A surface that mixes greasy side chains with charged ones sets a binder two tasks at once: it has to cover the nonpolar groups without stranding the neighbouring charges away from water or a partner. The site studied here, on a nuclear transport factor 2 family protein from Bacteroidota, posed this problem, with aromatic and aliphatic residues on its strands and an acidic loop alongside. Nothing was assayed, so all structures and effects on binding are a model's predictions.

The target sequence was: MIVKNKEVVRRINEGFGANDVDKILSCLADDIKWTIAGYSTAVGKEEFRKEIHNEDFEGIPVITIKNEIAEGDHVAVEGFVQSTIKGGEIFEAFFHNTYRLEDGKIKEMTSYVVPKK

The starting design, a 92-residue minibinder, was: SYAFPSIAMLPKALFYMLLHRFQEAREGPLGLSKEEAKEKLYREMSRELTKAELILLLRFVKRKIGEFPEEDQEVAQIQIEIAEELLEEMAQ

Here is the predicted structure of the unmutated complex.
Amino acid sequence: MIVKNKEVVRRINEGFGANDVDKILSCLADDIKWTIAGYSTAVGKEEFRKEIHNEDFEGIPVITIKNEIAEGDHVAVEGFVQSTIKGGEIFEAFFHNTYRLEDGKIKEMTSYVVPKK
Amino acid sequence: SYAFPSIAMLPKALFYMLLHRFQEAREGPLGLSKEEAKEKLYREMSRELTKAELILLLRFVKRKIGEFPEEDQEVAQIQIEIAEELLEEMAQ
């Protein structure tokens, strides 16, 4: 189960790294609850899809996974992300995402971001 | 294009953080004048935000300012002015 949960989380991150929306959404439960800590919550695949589309960015994010920990139904990933802002400026941030899986799908996701200075 | 989940809402988060700081400067214990609060916000933005963050903030606020309550639009305009000034300085 833990190995399968890590594979699902790796798969969604591969989707982001390939700009593959269908692959991303295929990893989610229909009623996915996505919380950006301290800020907002989105519920459902359609809302998730809308929120990941961002007109201020271009290209594909470059994602570096530093650590991946799984226990029970939860996976925690920490790493670094680099994204290109339209116009060429690079935005960089450290991130930590926690995932709770149910039946091989991401049911809950909590995201933490710390911009690199 | 697509943003990684952790960064998708960052420009909005920056806007509201700075809005709250300005309001606290004005209405909190310090009770700063509008001009004093603007200067304080300028110093904070200059010290704390990278060029990338300023660009993201500026684009978000310009795009959304008409959707904010009237009382927040003044602070939004102040953020635009500061971000534009800081970005202009960085380009020199």

The binder's N-terminal loop and first helix lay against target residues including Phe16, Trp34, Ile52 and Phe57. Its third helix covered the target's Ile85 and Phe91 and formed salt bridges with Glu55, Asp56, Glu89 and Lys117. Each round applied a set of swaps to the best binder so far, called the working design, and was judged against it.

Round 1 changed proline 5 to glycine, alanine 8 to serine and methionine 9 to arginine. Predicted binding surpassed that of the starting design, and this variant became the working design. Methionine had rested against the target's Ile36 and Glu51, whereas arginine lay along Tyr39 and formed a salt bridge with Glu51, to which the new serine also hydrogen-bonded. Glycine gave up most of the proline's nonpolar contact. Polar partners for the glutamate plausibly outweighed that loss, although no swap was tested alone.

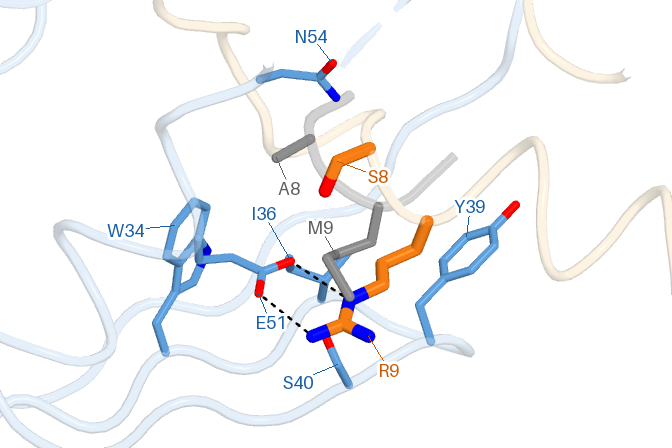
Methionine 9 to arginine and alanine 8 to serine near target Tyr39 and Glu51, with old side chains gray, new ones orange and target residues blue. The close-ups each come from a single predicted structure, whose polar contacts are dashed; a bond that most other predictions lack is treated as absent in the text.

Round 2 changed glutamate 48 to aspartate and arginine 59 to asparagine. Once these were introduced, the modelled interaction persisted essentially unaltered, and the working design was retained. Aspartate made a backbone hydrogen bond with the target's Lys117, while asparagine kept the arginine's bond to the backbone of target Lys86, which evidently required no positive charge.

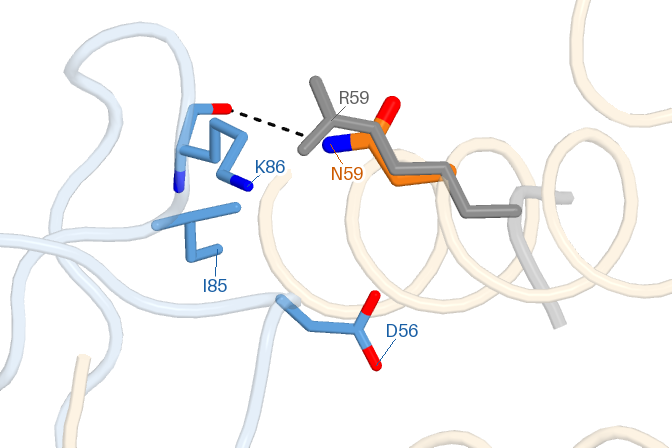
Arginine 59 to asparagine, beside target Asp56, Ile85 and Lys86.

In round 3 the binder took on serine 1 to asparagine, tyrosine 2 to isoleucine, phenylalanine 4 to serine and lysine 51 to arginine, and its engagement was predicted to be impaired. The phenylalanine had nestled among the target's Phe16, Pro61, Ile63, Val81 and Phe95, a cluster that serine only grazed. Arginine preserved the salt bridge to target Glu89. Vacating a hydrophobic pocket without compensation was a likely cost, though position 1 also lost contacts.

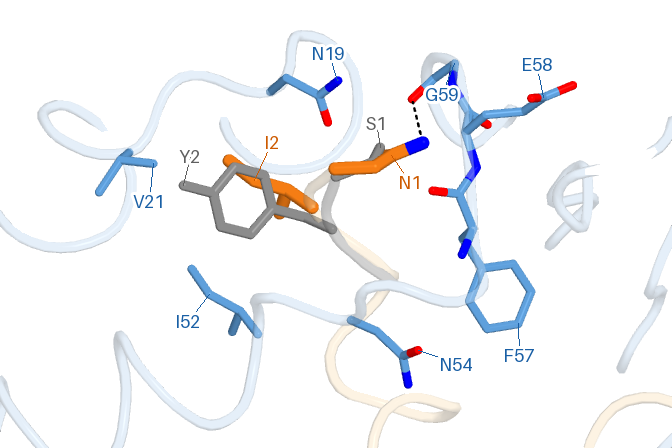
Serine 1 to asparagine and tyrosine 2 to isoleucine, near target Val21, Ile52 and Asn54.

The round 4 variant, carrying serine 8 to valine, arginine 9 to histidine and glutamate 53 to aspartate, behaved in the model as a compromised binder. Valine could not keep the serine's hydrogen bond to target Glu51, and histidine replaced the salt bridge there with hydrogen bonds to Glu51 and Ser40. Since aspartate still paired with target Lys117, poorer complementarity around Glu51 seemed the likelier cause.

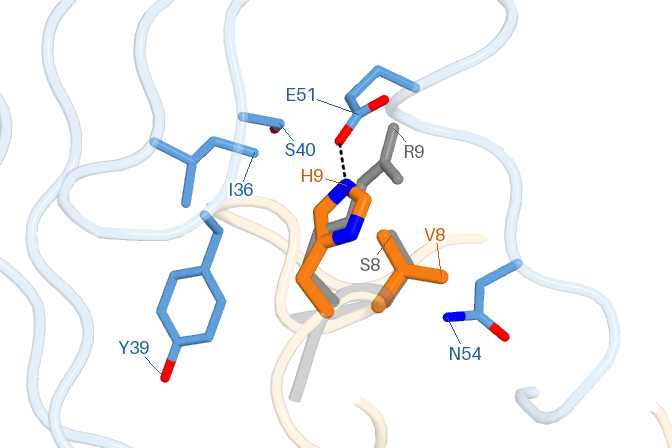
Arginine 9 to histidine and serine 8 to valine, near target Tyr39, Ser40 and Glu51.

Round 5 changed serine 1 to arginine, tyrosine 2 to methionine, glycine 5 to methionine and alanine 13 to tryptophan. Computed binding resembled that of the working design, which stayed in place. The binder's Met5 reached target Trp34, Val81, Phe95 and Val113, but its Ile7 lost hold of target Phe57 and Phe91. Tryptophan simply met target Tyr39, as alanine had. Gains and losses may have cancelled.

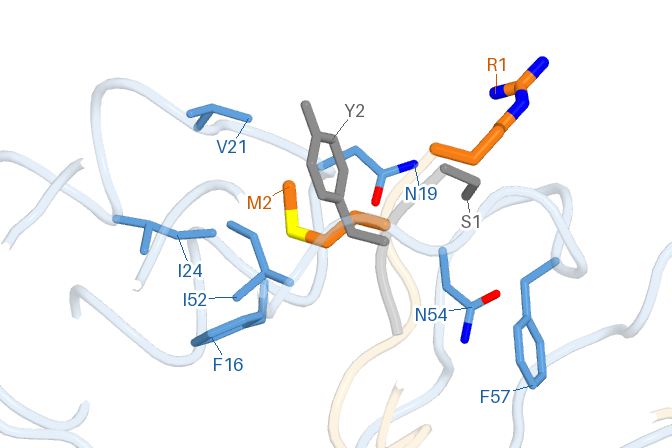
Tyrosine 2 to methionine and serine 1 to arginine, near target Phe16, Ile52 and Phe57.

Round 6 combined tyrosine 2 to phenylalanine, glutamate 48 to aspartate, isoleucine 55 to valine and leucine 56 to isoleucine. With these in place, the predicted interaction weakened. Phenylalanine lost the tyrosine's contacts with target Ile52 and His53, and the binder's Ile56 no longer reached target Phe91. Either loss could have mattered, since even conservative swaps alter shape.

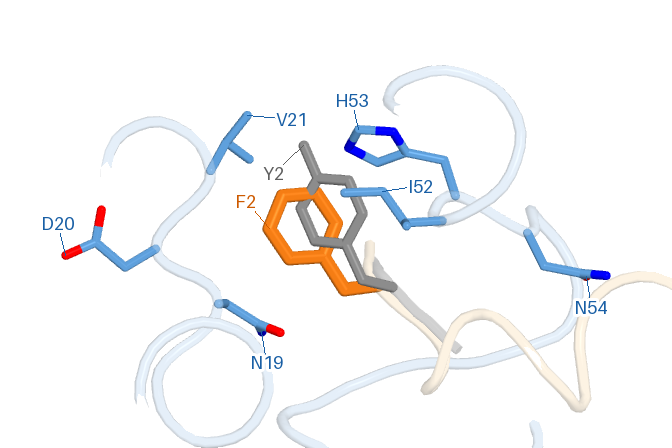
Tyrosine 2 to phenylalanine, near target Asn19, Val21, Ile52 and His53.

When the binder took on isoleucine 7 to asparagine, arginine 9 to isoleucine, isoleucine 55 to histidine and arginine 63 to lysine in round 7, its engagement was expected to suffer. The salt bridge to target Glu51 disappeared, and a polar amide replaced a hydrocarbon against target Phe57 and Phe91. Both were plausible penalties, whereas histidine still touched target Glu89 and lysine still paired with Glu55 and Asp56.

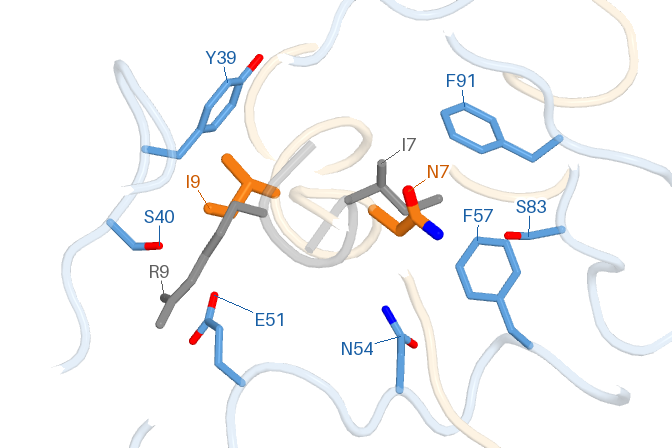
Isoleucine 7 to asparagine and arginine 9 to isoleucine, near target Glu51, Phe57 and Phe91.

The round 8 variant, with tyrosine 2 to arginine, arginine 9 to serine and alanine 52 to glutamate, was predicted to be a severely compromised binder. It could not be placed reliably on the target, so no new contacts were available to explain the result. The earlier structure suggested that it had lost the ionic partner of target Glu51 and pressed a charge against target Phe91.

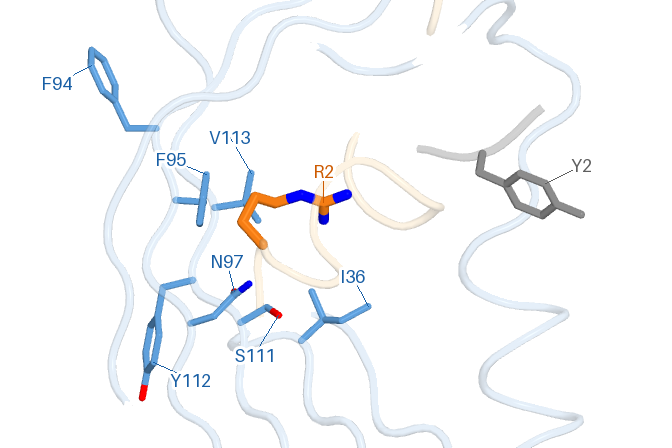
Tyrosine 2 to arginine, with the variant laid onto the earlier design's pose, near target Phe95, Asn97 and Val113.

Round 9 changed tyrosine 2 to tryptophan, arginine 9 to tyrosine and alanine 52 to isoleucine. Predicted binding trailed far behind that of the working design. Tryptophan kept the old ring's neighbours, but target Glu51 lost both its salt bridge and its hydrogen bond from the binder's Ser8. Isoleucine spread beyond target Phe91 to Ile85 and Glu89, perhaps crowding a space suited to alanine.

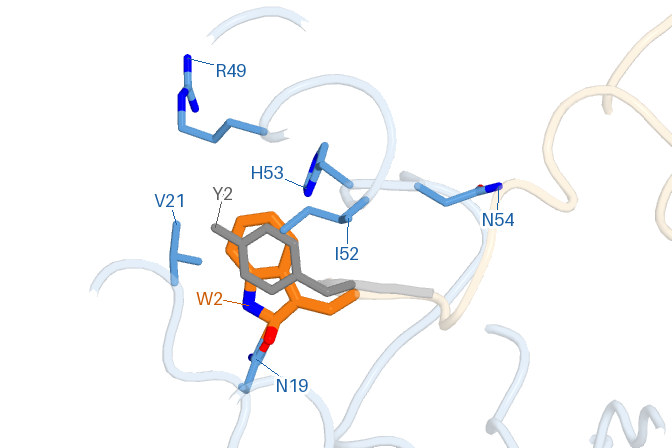
Tyrosine 2 to tryptophan, near target Asn19, Val21, Ile52 and His53.

Round 10 changed phenylalanine 4 to asparagine, leucine 10 to tyrosine, glutamate 71 to aspartate and glutamine 79 to methionine. Once these were introduced, the modelled interaction strengthened, and all were carried forward. Asparagine left the phenylalanine's hydrophobic cluster to lie against target Phe57 and hydrogen-bond to Ser83, compensation that serine had lacked in round 3. Tyrosine added target Val113 to the leucine's contacts with Phe91 and Pro115. The N-terminus also appeared to resettle, with the binder's Ala3 bonding to target Asn19 as its Ser1 released target Asn54. Positions 71 and 79 made no lasting contact, so the gain probably arose near the N-terminus.

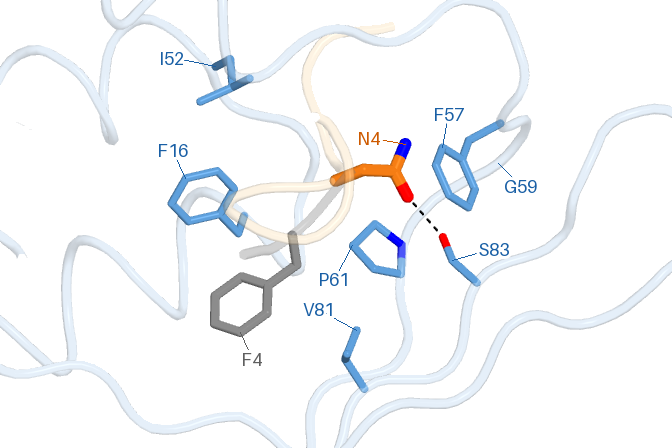
Phenylalanine 4 to asparagine, near target Phe16, Phe57, Pro61 and Ser83.

In round 11 the binder took on tyrosine 2 to valine and phenylalanine 60 to methionine, and its engagement was predicted to be enhanced, making this the working design. The tyrosine had by now only skimmed the target's Asn19, Ile52 and His53, whereas valine settled against Glu58 and Gly59. Position 60 merely brushed target Asp56 before and after. The contacts thus pointed to the valine, although it was not tested separately.

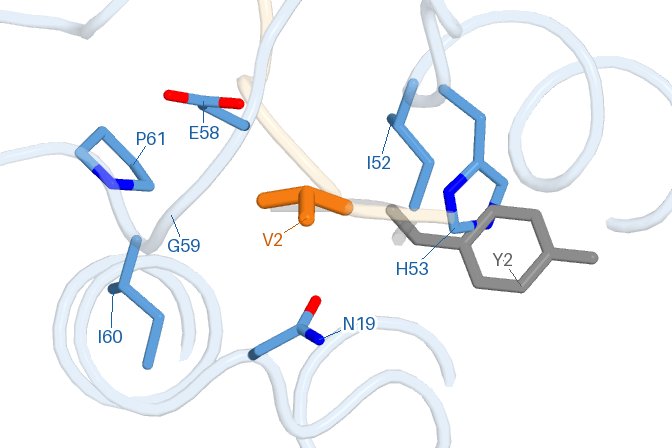
Tyrosine 2 to valine, near target Ile52, His53, Glu58 and Gly59.

The round 12 variant, carrying valine 2 to glutamine and arginine 59 to aspartate, behaved in the model as a poorer binder. Glutamine added hydrogen bonds to the target's Asn54, Glu58, Gly59 and Ser83. Aspartate, however, lost the bond to target Lys86 and put a negative charge beside Asp56. Because neutral asparagine had been tolerated here, repulsion was a reasonable explanation.

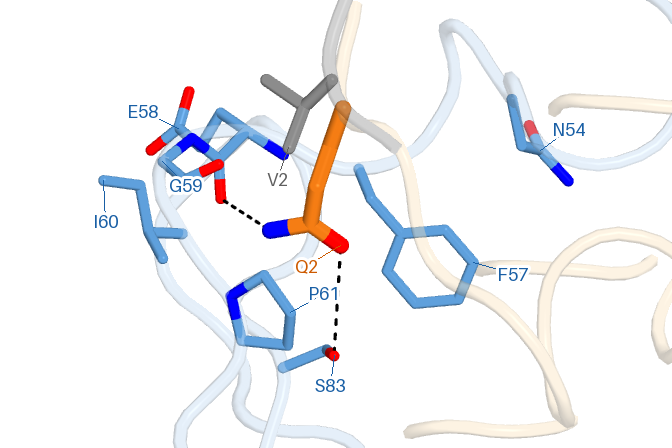
Valine 2 to glutamine, near target Asn54, Glu58, Gly59 and Ser83.

Round 13 changed glutamate 48 to aspartate and isoleucine 55 to alanine. Computed binding trailed that of the working design. Aspartate kept the backbone bond to target Lys117, but alanine was too short to rest on Glu89 and only grazed Ile85. As the aspartate had appeared harmless in round 2, lost packing at position 55 was the likelier cause.

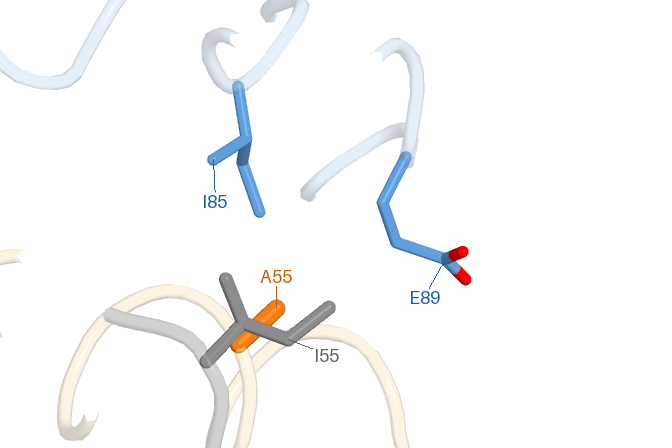
Isoleucine 55 to alanine, beside target Ile85 and Glu89.

Round 14 combined valine 2 to tyrosine, asparagine 4 to phenylalanine, serine 8 to alanine and tyrosine 42 to phenylalanine. Once these were made, the predicted interaction weakened. The restored rings at positions 2 and 4 largely regained their old neighbours, but the asparagine's hydrogen bond to target Ser83 and the serine's to the Ile52 backbone were lost. Position 42 stayed out of the interface. The polar arrangement apparently served this loop better than aromatic bulk.

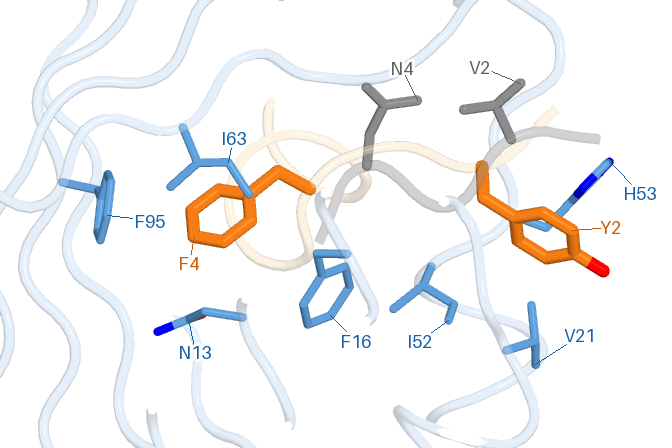
Asparagine 4 to phenylalanine and valine 2 to tyrosine, near target Phe16, Val21, Ile52 and Phe95.

When the binder took on alanine 3 to leucine, arginine 59 to histidine and methionine 60 to lysine in round 15, its engagement was expected to be greatly impaired. Leucine lost the alanine's contact with target Phe16 and its backbone bond to Asn19, lying instead toward Val21 and His53. Histidine and lysine both engaged target Asp56, but the hydrogen bond to Lys86 and the salt bridge to Glu89 vanished. The larger residue at position 3 may have displaced the binder's loop.

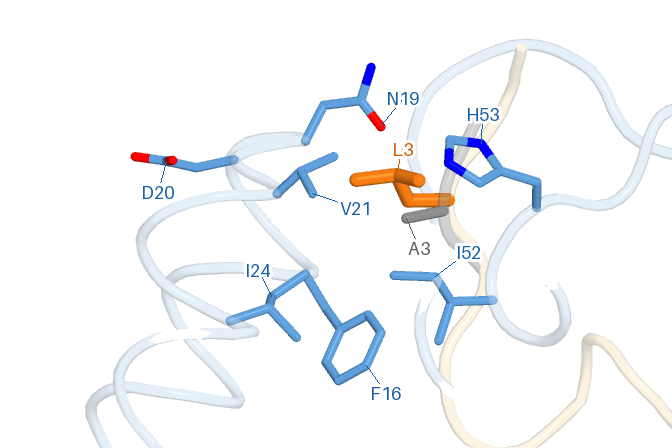
Alanine 3 to leucine, near target Phe16, Asn19, Val21 and Ile52.

The round 16 variant, with lysine 51 to tyrosine and leucine 56 to phenylalanine, was modelled as a badly compromised binder. Tyrosine still touched target Glu89 but could not form the salt bridge. Phenylalanine met the same target residues as leucine, namely Phe57, Ile85 and Phe91, so any penalty there presumably reflected its bulk.

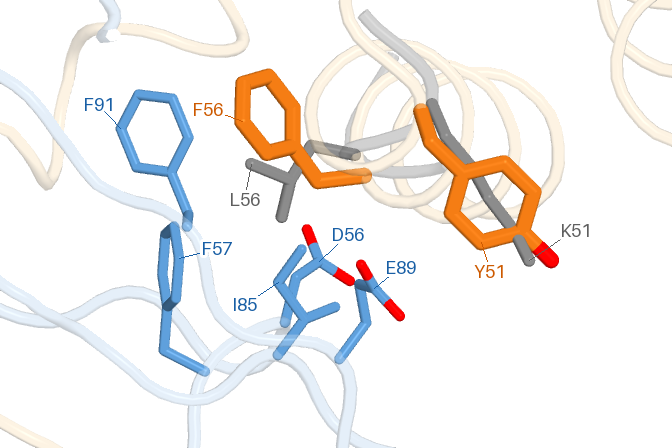
Leucine 56 to phenylalanine and lysine 51 to tyrosine, near target Phe57, Glu89 and Phe91.

Round 17 changed isoleucine 7 to threonine and leucine 56 to isoleucine. Predicted binding fell far short of that of the working design. Threonine gained a hydrogen bond to target Ser83 but left Phe57, while isoleucine kept the leucine's partners. Reduced hydrophobic cover and altered branching may both have hurt, though the contacts did not explain so large a drop.

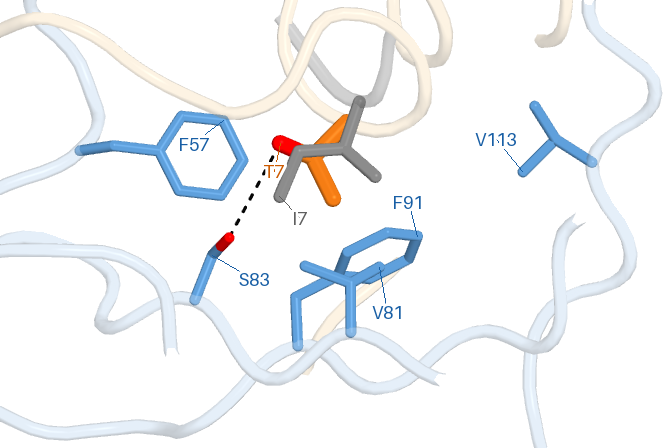
Isoleucine 7 to threonine, near target Phe57, Val81, Ser83 and Phe91.

Round 18 changed lysine 51 to alanine and leucine 56 to isoleucine. Once these were introduced, the modelled interaction weakened sharply. Alanine had no lasting contact with the target, forfeiting the salt bridge to Glu89. Isoleucine retained the leucine's neighbours and added target Asp56, but its branch close to the backbone generally suits helices less well, which may have compounded the loss.

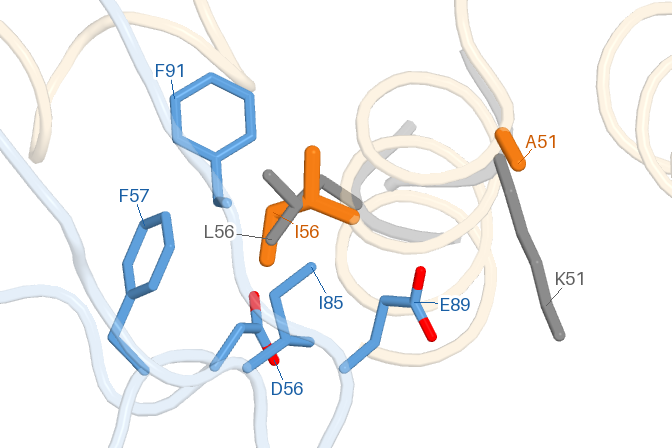
Leucine 56 to isoleucine and lysine 51 to alanine, near target Asp56, Phe57, Glu89 and Phe91.

The best design overall emerged from round 11 and carried the swaps of rounds 1, 10 and 11. It was predicted to bind far better than the starting design, through a confidently modelled interface.

Its sequence was: SVANGSISRYPKALFYMLLHRFQEAREGPLGLSKEEAKEKLYREMSRELTKAELILLLRMVKRKIGEFPEDDQEVAQIMIEIAEELLEEMAQ

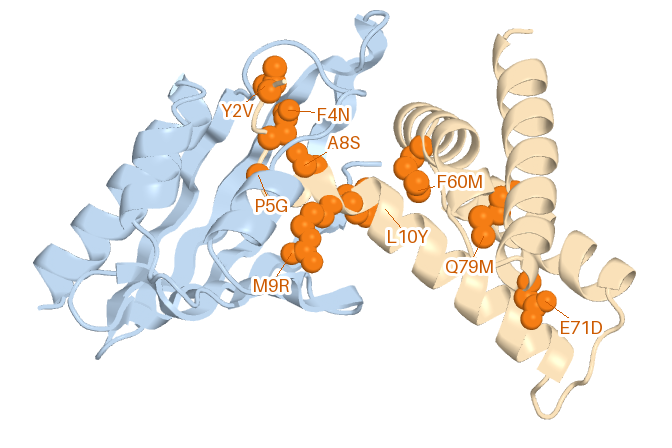
The whole final complex, with the target pale blue, the binder pale orange and side chains that differ from the start as orange spheres.

Taken together, the predictions favored a hydrophobic centre bordered by matched charges, although swaps always came in groups and individual preferences remained inferences. The binder's Ile7, Tyr10, Ala52 and Leu56 covered the patch around target Phe91, with its Ile55 packed alongside. The preferred pattern was nonpolar at position 7, small at 52, isoleucine at 55 and leucine at 56. At the border, the binder's Arg9, Lys51 and Arg63 supplied positive charge to target Glu51, Glu89 and the Glu55 and Asp56 pair respectively, while its Glu53 answered target Lys117. Near the N-terminus, compact residues at positions 2 and 3 worked best together with hydrogen-bonding asparagine at 4 and serine at 8.

The predictions argued against replacing the binder's Arg9 or Leu56, removing the charge at position 51, enlarging the alanines at 3 and 52, or placing an acid at 59 beside target Asp56. They favored side chains that fitted their surroundings in shape and charge over those that merely added bulk or contacts.